Engineer: The target is a DUF961 family protein from Gemella, possibly one domain of it: MRFNKIVVDVEKMLGNLKFTKSRSKDRYGFPGQKEYIVTLYSDKVGETFDVVFLKEVNFEPDTPVELVGEVTLKVSAVELKQGELERIDLLHKISAEDIKRKGSAVVGNDKK

The starting nanobody, numbered sequentially along the chain, is: EVQLVESGGGLVQAGGSLRLSCVASGILLRNLPLAWYRQPPGNERDWVATINPRNPPYADSVKGRFTVSRDNAKNTLYLQMNSLEPEDTATYYCWDYLLYIWGQGTLVTVSS

In silico complex, binder last:
């Protein structure tokens, strides 16, 4: 069975998020285009994780944040080597459409 | 722990050649999306080349002079640099697009 898209419930899986840092990188396959690696801390997991955005993200460290829009998971295989032992591990990458300070309104009134 | 370690840098006369190596530990390099970058003194880190099985893309400034390759048996990424110019002076880094890790860099100095 193969899934084209894995949608994540952020509150249930990751809980509360804090901004840690951001850095730029070149986009794989598109030399010259930038992506921004944003590191967030998850209180439910007790660890940090990275989310990649196409726009620059600027918050103070430890700012409470929310992921905006559909949040998806991509699973990639990584071939690890420990001495002579080779094994496959799974790398989980989370994507979101946007990010905002927790509690901020995203202004967009639906008048219908 | 996954690490990338560059080596092979040094002082070389203009017109000379060097081969840089990037050796991985903790991970197998085969099938990874890897690249070479360089940081000239006082400047930002610039993309140089990306390993690609069919047609590796290169920065315009190094086309025809530099060749990227991978030796899976040695778990090593290479950058063959020919016809070196003083403008090639930089710290050279390998980059892993999957894990978002850099090596520590190897300094190349090209003298007139």
């Amino acid at each position: 069975m193969r899934f084209n898209k894995i949608v994540v419930d952020v509150e249930k899986m990751l809980g509360n998020l804090k901004f840690t840092k951001s850095r730029s990188k070149d986009r794989y396959g598109f030399p010259g285009q930038k992506e921004y690696i944003v590191t967030l801390y998850s209180d439910k997991v007790g660890e940090t994780f990275d989310v990649v955005f196409l726009k620059e993200v600027n918050f103070e460290p430890d700012t409470p944040v929310e992921l905006v829009g559909e949040v998806t998971l991509k699973v990639s295989a990584v071939e690890l080597k420990q001495g002579e032992l080779e094994r496959i591990d799974l790398l989980h990458k989370i994507s979101a459409e946007d990010i905002k300070r927790k509690g901020s309104a995203v202004v967009g009134n639906d008048k219908k | 722990e996954v690490q990338l370690v560059e080596s092979g840098g040094g002082l070389v006369q203009a017109g000379g050649s060097l081969r840089l190596s990037c050796v991985a530990s903790g991970i197998l390099l085969r099938n990874l999306p890897l690249a070479w970058y360089r940081q000239p003194p006082g400047n930002e880190r610039d993309w140089v080349a990306t390993i690609n099985p069919r047609n590796p893309p290169y920065a315009d400034s190094v086309k025809g002079r530099f060749t990227v390759s991978r030796d899976n048996a040695k778990n090593t990424l290479y950058l063959q640099m020919n016809s070196l110019e003083p403008e090639d002076t930089a710290t050279y880094y390998c980059w892993d697009y999957l894990l978002y890790i850099w090596g520590q860099g190897t300094l190349v100095t090209v003298s007139s």

What does the site look like?

Analyst: It is mostly strands, with some loop. The binder's CDR1 runs along target Val78, Glu79 and Lys81, and CDR3 meets target Lys25, Tyr28, Leu91 and Lys93. The framework reaches target Asp26 and Pro31. All structures and binding effects here are computed, not measured.

Engineer: What does p.Asn52Phe + p.Leu98Tyr do to the binder?

Analyst: It is predicted to diminish binding. Binder Leu98 lies against target Val78 and Leu91, where tyrosine may fit poorly, while binder Asn52 has no lasting contact. The mutant cannot be placed reliably, so the cause is uncertain.

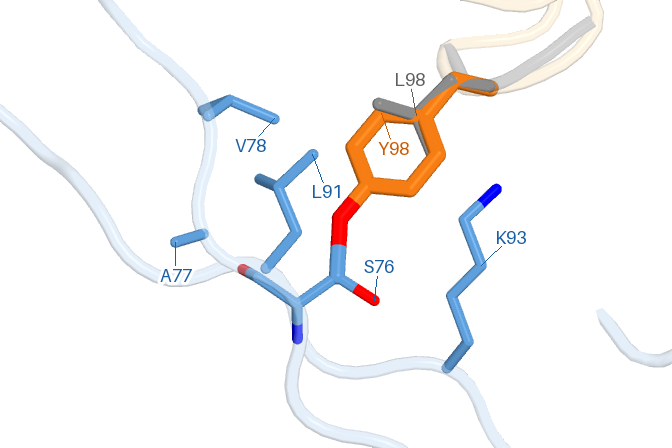
The p.Leu98Tyr edit near target Val78, Leu91 and Lys93, with the old side chain gray, the new one orange and target residues blue. Here and below, any dashes link polar atoms that lie close in one sampled model; a bond that most other predictions lack is treated as absent in the text.

Engineer: And p.Leu99Tyr + p.Tyr100Met, in CDR3?

Analyst: Predicted affinity is lower, with no dependable pose. Binder Leu99 touches target Leu91, and binder Tyr100 hydrogen-bonds to target Lys93. Methionine lacks the hydroxyl, which may contribute.

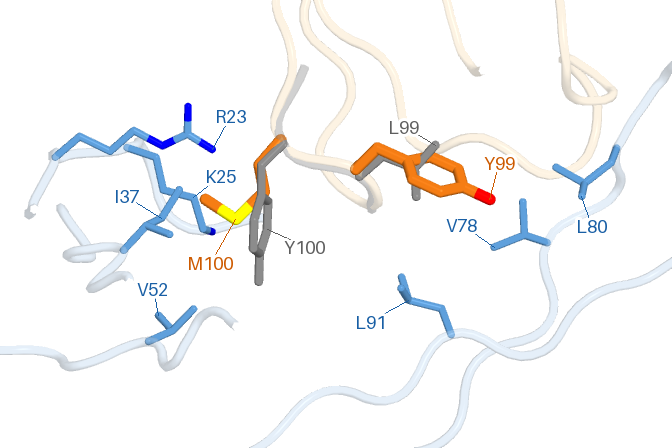
Edits p.Leu99Tyr + p.Tyr100Met laid onto the earlier pose, near target Lys25, Ile37 and Leu91.

Engineer: How about p.Gly26Asp + p.Leu98Ile?

Analyst: This mutant is less likely to bind, by the model, and its placement is unclear. Binder Gly26 pairs backbones with target Lys81, and binder Leu98's backbone bonds to target Lys93. Isoleucine branches close to the backbone and might disturb the latter bond.

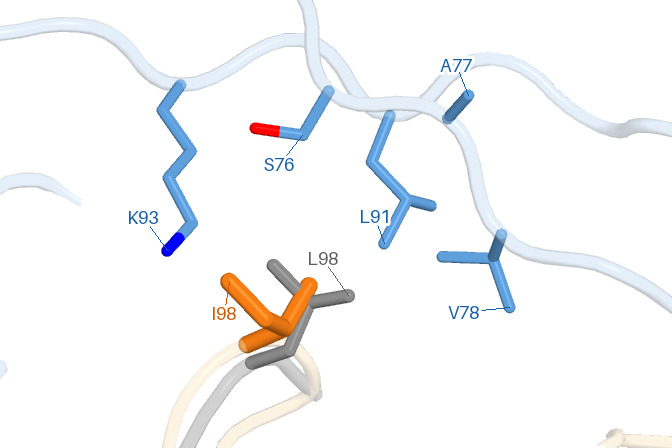
The p.Leu98Ile edit near target Val78, Leu91 and Lys93.

Engineer: What about p.Gly26Glu + p.Leu29Ile, in CDR1?

Analyst: The pair is predicted to stabilize the complex and becomes the running best. Binder Glu26 keeps the backbone bond to target Lys81, binder position 29 still makes no stable contact, and binder Leu98 leaves target Val78. These contacts don't explain the gain.

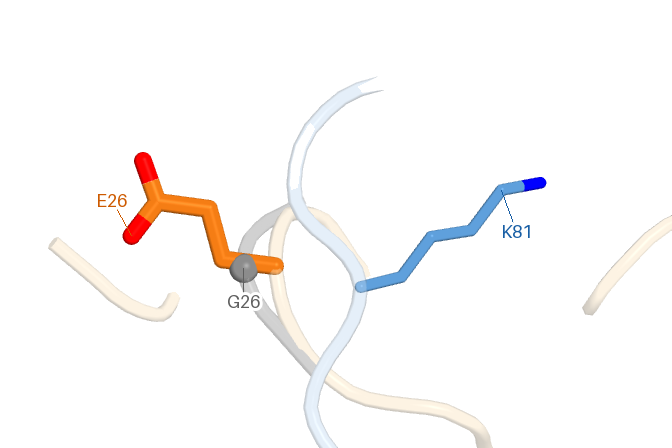
The p.Gly26Glu edit beside target Lys81.

Engineer: From there, p.Tyr97Arg + p.Leu98Ile?

Analyst: Predicted affinity is far lower, and the pose is unresolved. Binder Tyr97 rests against target Tyr28. Arginine replaces that ring with a positive charge, possibly unwelcome near the target's lysines, though the isoleucine could also be responsible.

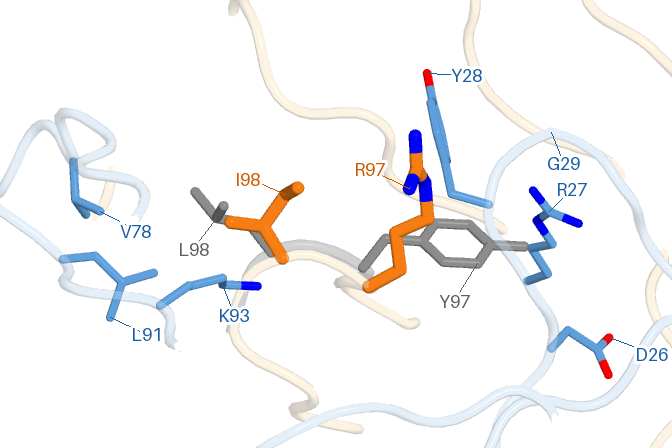
Edits p.Tyr97Arg + p.Leu98Ile laid onto the earlier pose, near target Tyr28, Leu91 and Lys93.

Engineer: What happens with p.Leu28Arg + p.Arg30Asn?

Analyst: They are predicted to destabilize the complex greatly, leaving no trustworthy pose. Binder Leu28 lies along target Glu79, Lys81 and Glu86, and binder Arg30 forms salt bridges with both glutamates. Neutral asparagine cannot replace that charge pairing.

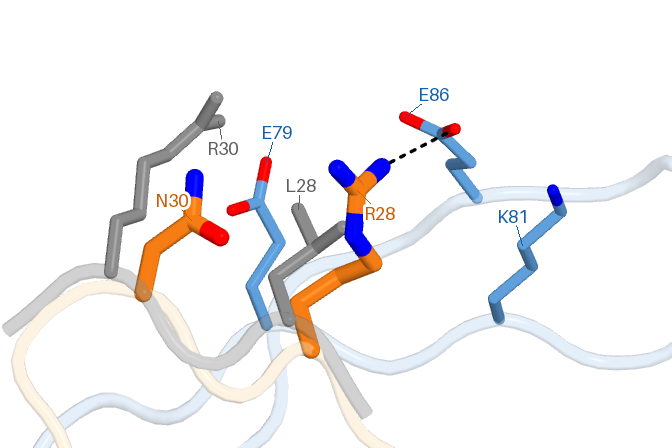
Edits p.Leu28Arg + p.Arg30Asn near target Glu79, Lys81 and Glu86.

Engineer: And p.Leu28Pro + p.Leu98Ile?

Analyst: By the model, this mutant is much less likely to bind. Binder Leu28 pairs its backbone with target Glu79, and proline has no amide hydrogen to donate. With the pose uncertain and binder position 98 also changed, that remains an inference.

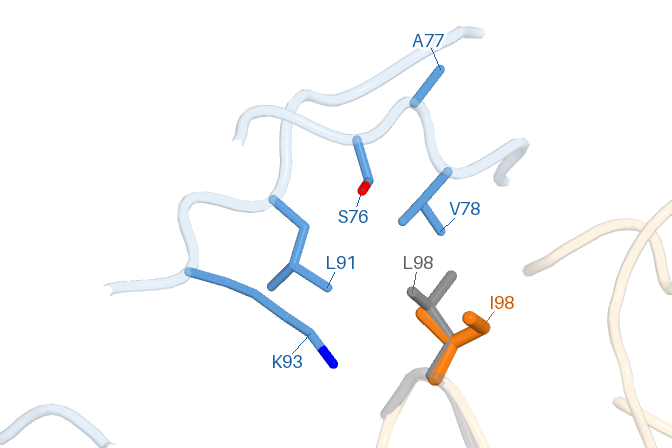
The p.Leu98Ile edit laid onto the earlier pose, near target Val78, Leu91 and Lys93.

Engineer: What of p.Ile27Gln + p.Thr50Val + p.Tyr100Leu?

Analyst: They are predicted to diminish binding sharply, and no clear pose emerges. Binder Ile27 makes a hydrophobic contact with target Val78, which polar glutamine may suit less. Binder Thr50 only grazes target Tyr28, while leucine cannot reproduce binder Tyr100's hydrogen bond to target Lys93.

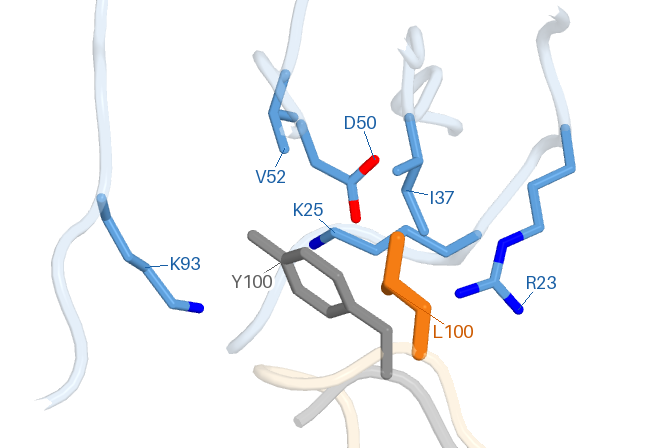
The p.Tyr100Leu edit laid onto the earlier pose, near target Arg23, Lys25 and Lys93.

Engineer: How does p.Tyr97Arg + p.Leu99Gly + p.Tyr100Phe fare?

Analyst: Predicted affinity falls steeply, without a settled pose. The binder gives up the ring facing target Tyr28, a leucine brushing target Leu91 and the hydroxyl reaching target Lys93. Any of these could matter.

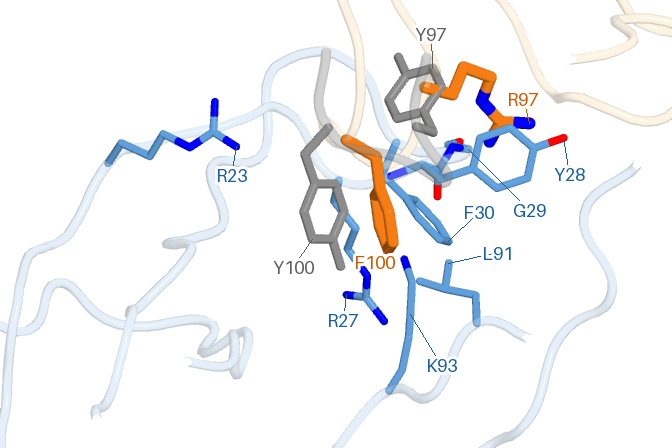
Edits p.Tyr97Arg + p.Tyr100Phe laid onto the earlier pose, near target Arg23, Tyr28 and Lys93.

Engineer: And p.Glu26Gly + p.Pro57Asn?

Analyst: Predicted affinity is lower and the placement doubtful. Binder Glu26 bonds to target Lys81 through its backbone, as glycine does in the starting design, and binder Pro57 has no regular contact. Both edits could loosen their loops.

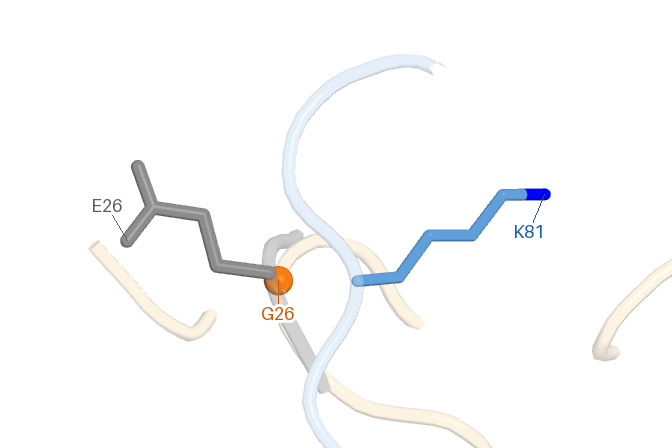
The p.Glu26Gly edit beside target Lys81.

Engineer: What about p.Arg30Gln + p.Asn52Met?

Analyst: This mutant is far less likely to bind, by the model, and has no reliable pose. Binder Asn52 only skims target Tyr28, so the likelier cause is losing binder Arg30's charge opposite target Glu79 and Glu86.

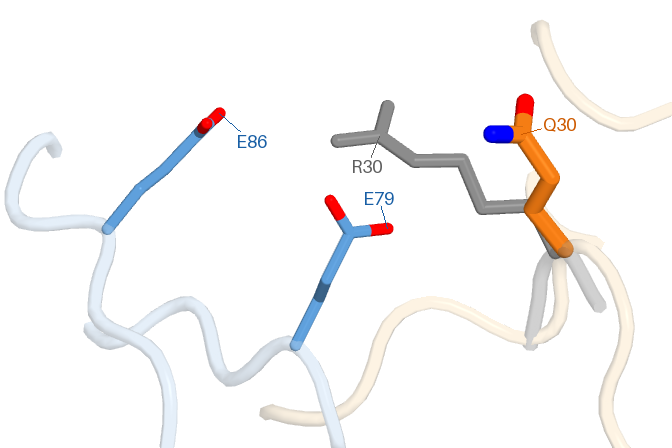
The p.Arg30Gln edit near target Glu79 and Glu86.

Engineer: And p.Ile27Val + p.Leu99Tyr?

Analyst: They are predicted to destabilize the complex strongly. Valine shortens the binder side chain touching target Val78, and tyrosine adds bulk near target Leu91. The pose is too uncertain to tell which matters.

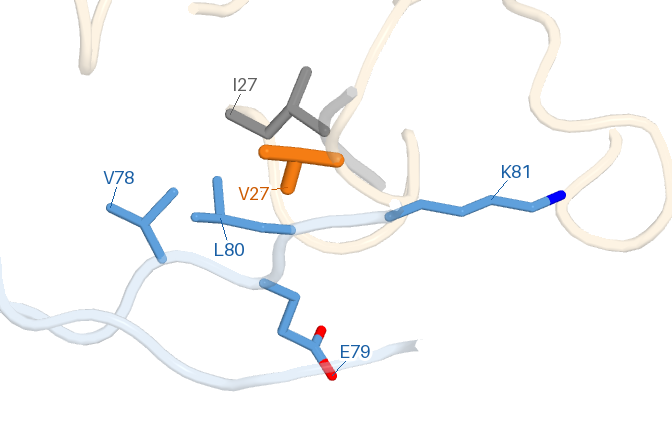
The p.Ile27Val edit laid onto the earlier pose, near target Val78 and Leu80.

Engineer: What does p.Asn52Phe + p.Arg54Gly do, in CDR2?

Analyst: It is predicted to boost binding and becomes the running best. Binder Phe52 only brushes target Tyr28, as asparagine does, and binder position 54 has no lasting contact either way, so the contacts offer no explanation. Phe52 also appears in the less favorable mutant with Tyr98, so its context may matter.

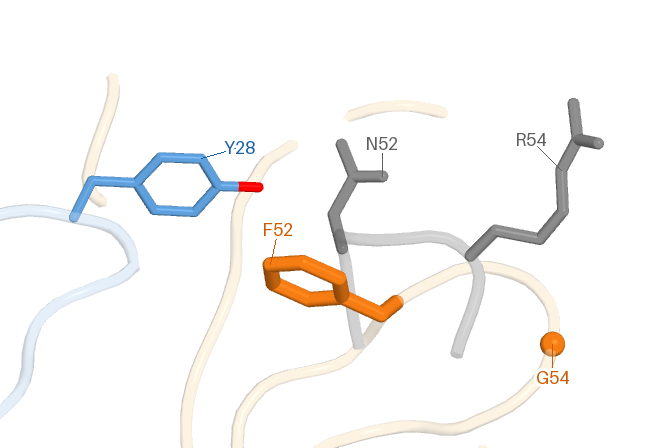
Edits p.Asn52Phe + p.Arg54Gly with target Tyr28.

Engineer: On that background, p.Leu28Phe + p.Trp95His + p.Tyr97Phe?

Analyst: Predicted affinity is much lower. Binder Phe28 keeps the backbone pairing and adds target Leu80, while binder Phe97 adds target Asp26. But binder His95 loses tryptophan's contact with target Lys25, and CDR3 loses backbone bonds to target Arg23 and Lys93. The added packing apparently cannot offset a loosened CDR3.

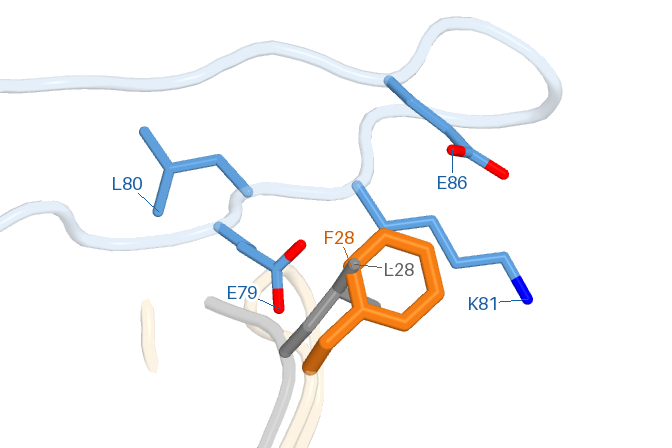
The p.Leu28Phe edit near target Glu79, Leu80, Lys81 and Glu86.

Engineer: How about p.Pro53Gly + p.Asn55Ile + p.Tyr100Asp?

Analyst: This mutant is more likely to bind, by the model, and becomes the running best. Binder Asp100 gives up tyrosine's broad packing and its bond to target Lys93, but forms a salt bridge with target Arg23 and still touches Lys25. An acid plausibly suits this basic patch, unlike the methionine, leucine and phenylalanine seen earlier.

The binder's Leu34 gains a backbone bond to target Tyr28 and its Trp95 reaches target Asp26, while its Leu98 leaves target Leu91 and Lys93. Neither CDR2 position holds a steady contact, but they may reshape the loop, so the credit cannot be assigned.

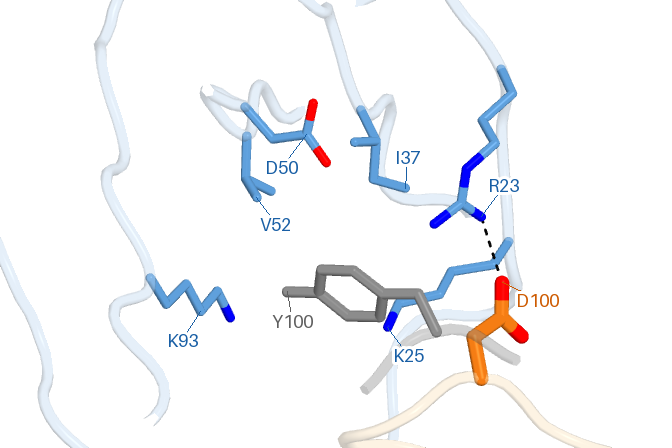
The p.Tyr100Asp edit near target Arg23, Lys25 and Lys93.

Engineer: From there, p.Leu34Ile + p.Tyr97Phe + p.Leu99Lys?

Analyst: They are predicted to diminish binding greatly, with no credible pose. Binder Tyr97 now hydrogen-bonds to target Glu35 and Lys93, which phenylalanine's side chain cannot do. Lysine also puts a charge beside hydrophobic target Leu91, and isoleucine might disturb the binder's backbone bond to target Tyr28.

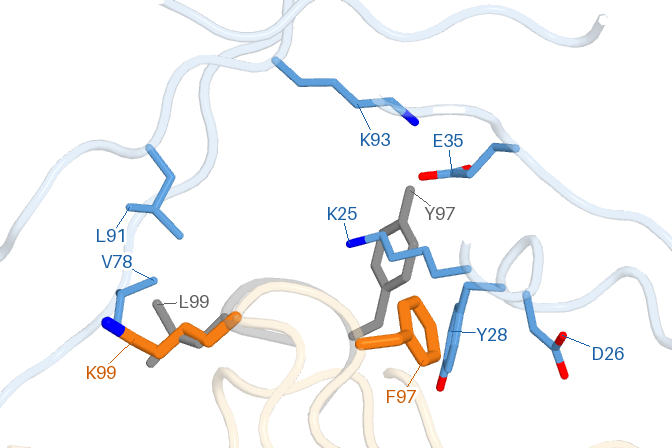
Edits p.Tyr97Phe + p.Leu99Lys laid onto the earlier pose, near target Glu35, Leu91 and Lys93.

Engineer: And p.Pro56Thr + p.Leu98Tyr?

Analyst: Predicted affinity is far lower. Binder position 56 stays without a stable contact, and binder Tyr98 extends from target Ser76 to Val78 and Leu91. Yet the binder's Leu34 and Thr50 lose target Tyr28, and its Trp95 loses target Asp26. The larger ring may shift the binder away from those residues.

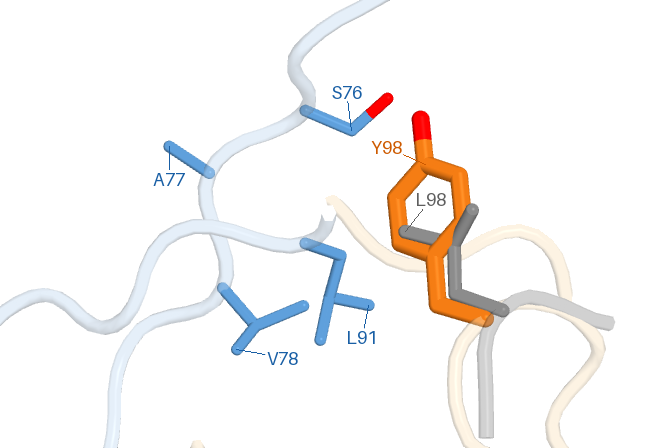
The p.Leu98Tyr edit near target Ser76, Val78 and Leu91.

Engineer: What about p.Ile27Met + p.Gly53Pro + p.Tyr97Trp?

Analyst: The set is predicted to destabilize the complex severely, and the pose is indeterminate. Tryptophan lacks the hydroxyl that probably links binder Tyr97 to target Glu35 and Lys93. Methionine changes the binder's fit against target Val78 and Leu80, and proline restores a constraint to CDR2.

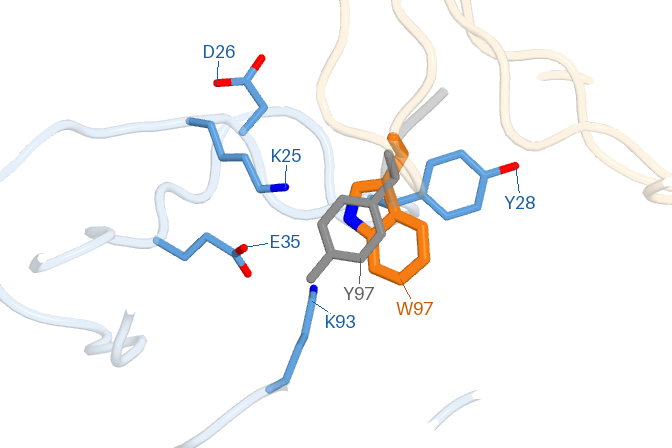
The p.Tyr97Trp edit near target Tyr28, Glu35 and Lys93.

Engineer: Which design is best overall?

Analyst: It carries p.Gly26Glu + p.Leu29Ile + p.Asn52Phe + p.Pro53Gly + p.Arg54Gly + p.Asn55Ile + p.Tyr100Asp. Its predicted affinity is far higher than the start's, with moderate confidence in the interface. Its sequence is: EVQLVESGGGLVQAGGSLRLSCVASEILIRNLPLAWYRQPPGNERDWVATIFGGIPPYADSVKGRFTVSRDNAKNTLYLQMNSLEPEDTATYYCWDYLLDIWGQGTLVTVSS

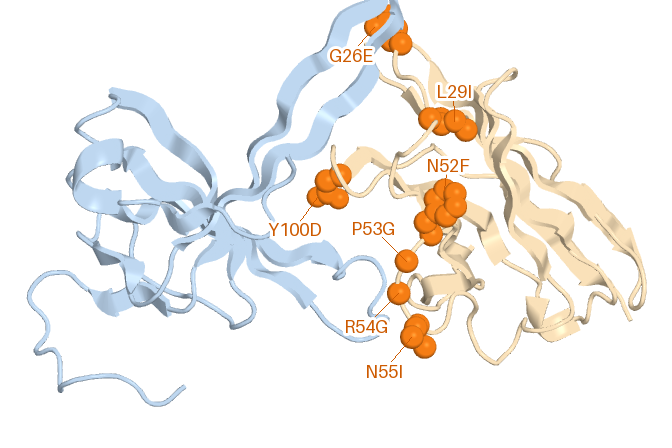
The whole final complex, target pale blue and binder pale orange, with side chains that differ from the start as orange spheres.

Engineer: So what does this target want from a binder?

Analyst: The predictions favor a CDR1 that pairs backbones with target Glu79 and Lys81, with binder Ile27 against target Val78 and Leu80, and binder Arg30 countering target Glu79. In CDR3, they favor Trp95 against target Asp26, Tyr97 bonding to target Glu35 and Lys93, leucines at 98 and 99, and an acid at 100 facing target Arg23. The binder's Pro33, Leu34, Thr50 and Phe52 surround target Tyr28, while its framework Tyr37 and Trp47 hold target Asp26 and Pro31.

They disfavor mutants that neutralize binder position 30, replace its Ile27, Leu28 or Tyr97, or put tyrosine at 98 or 99. Since the edits always come in groups, each of these preferences is an inference.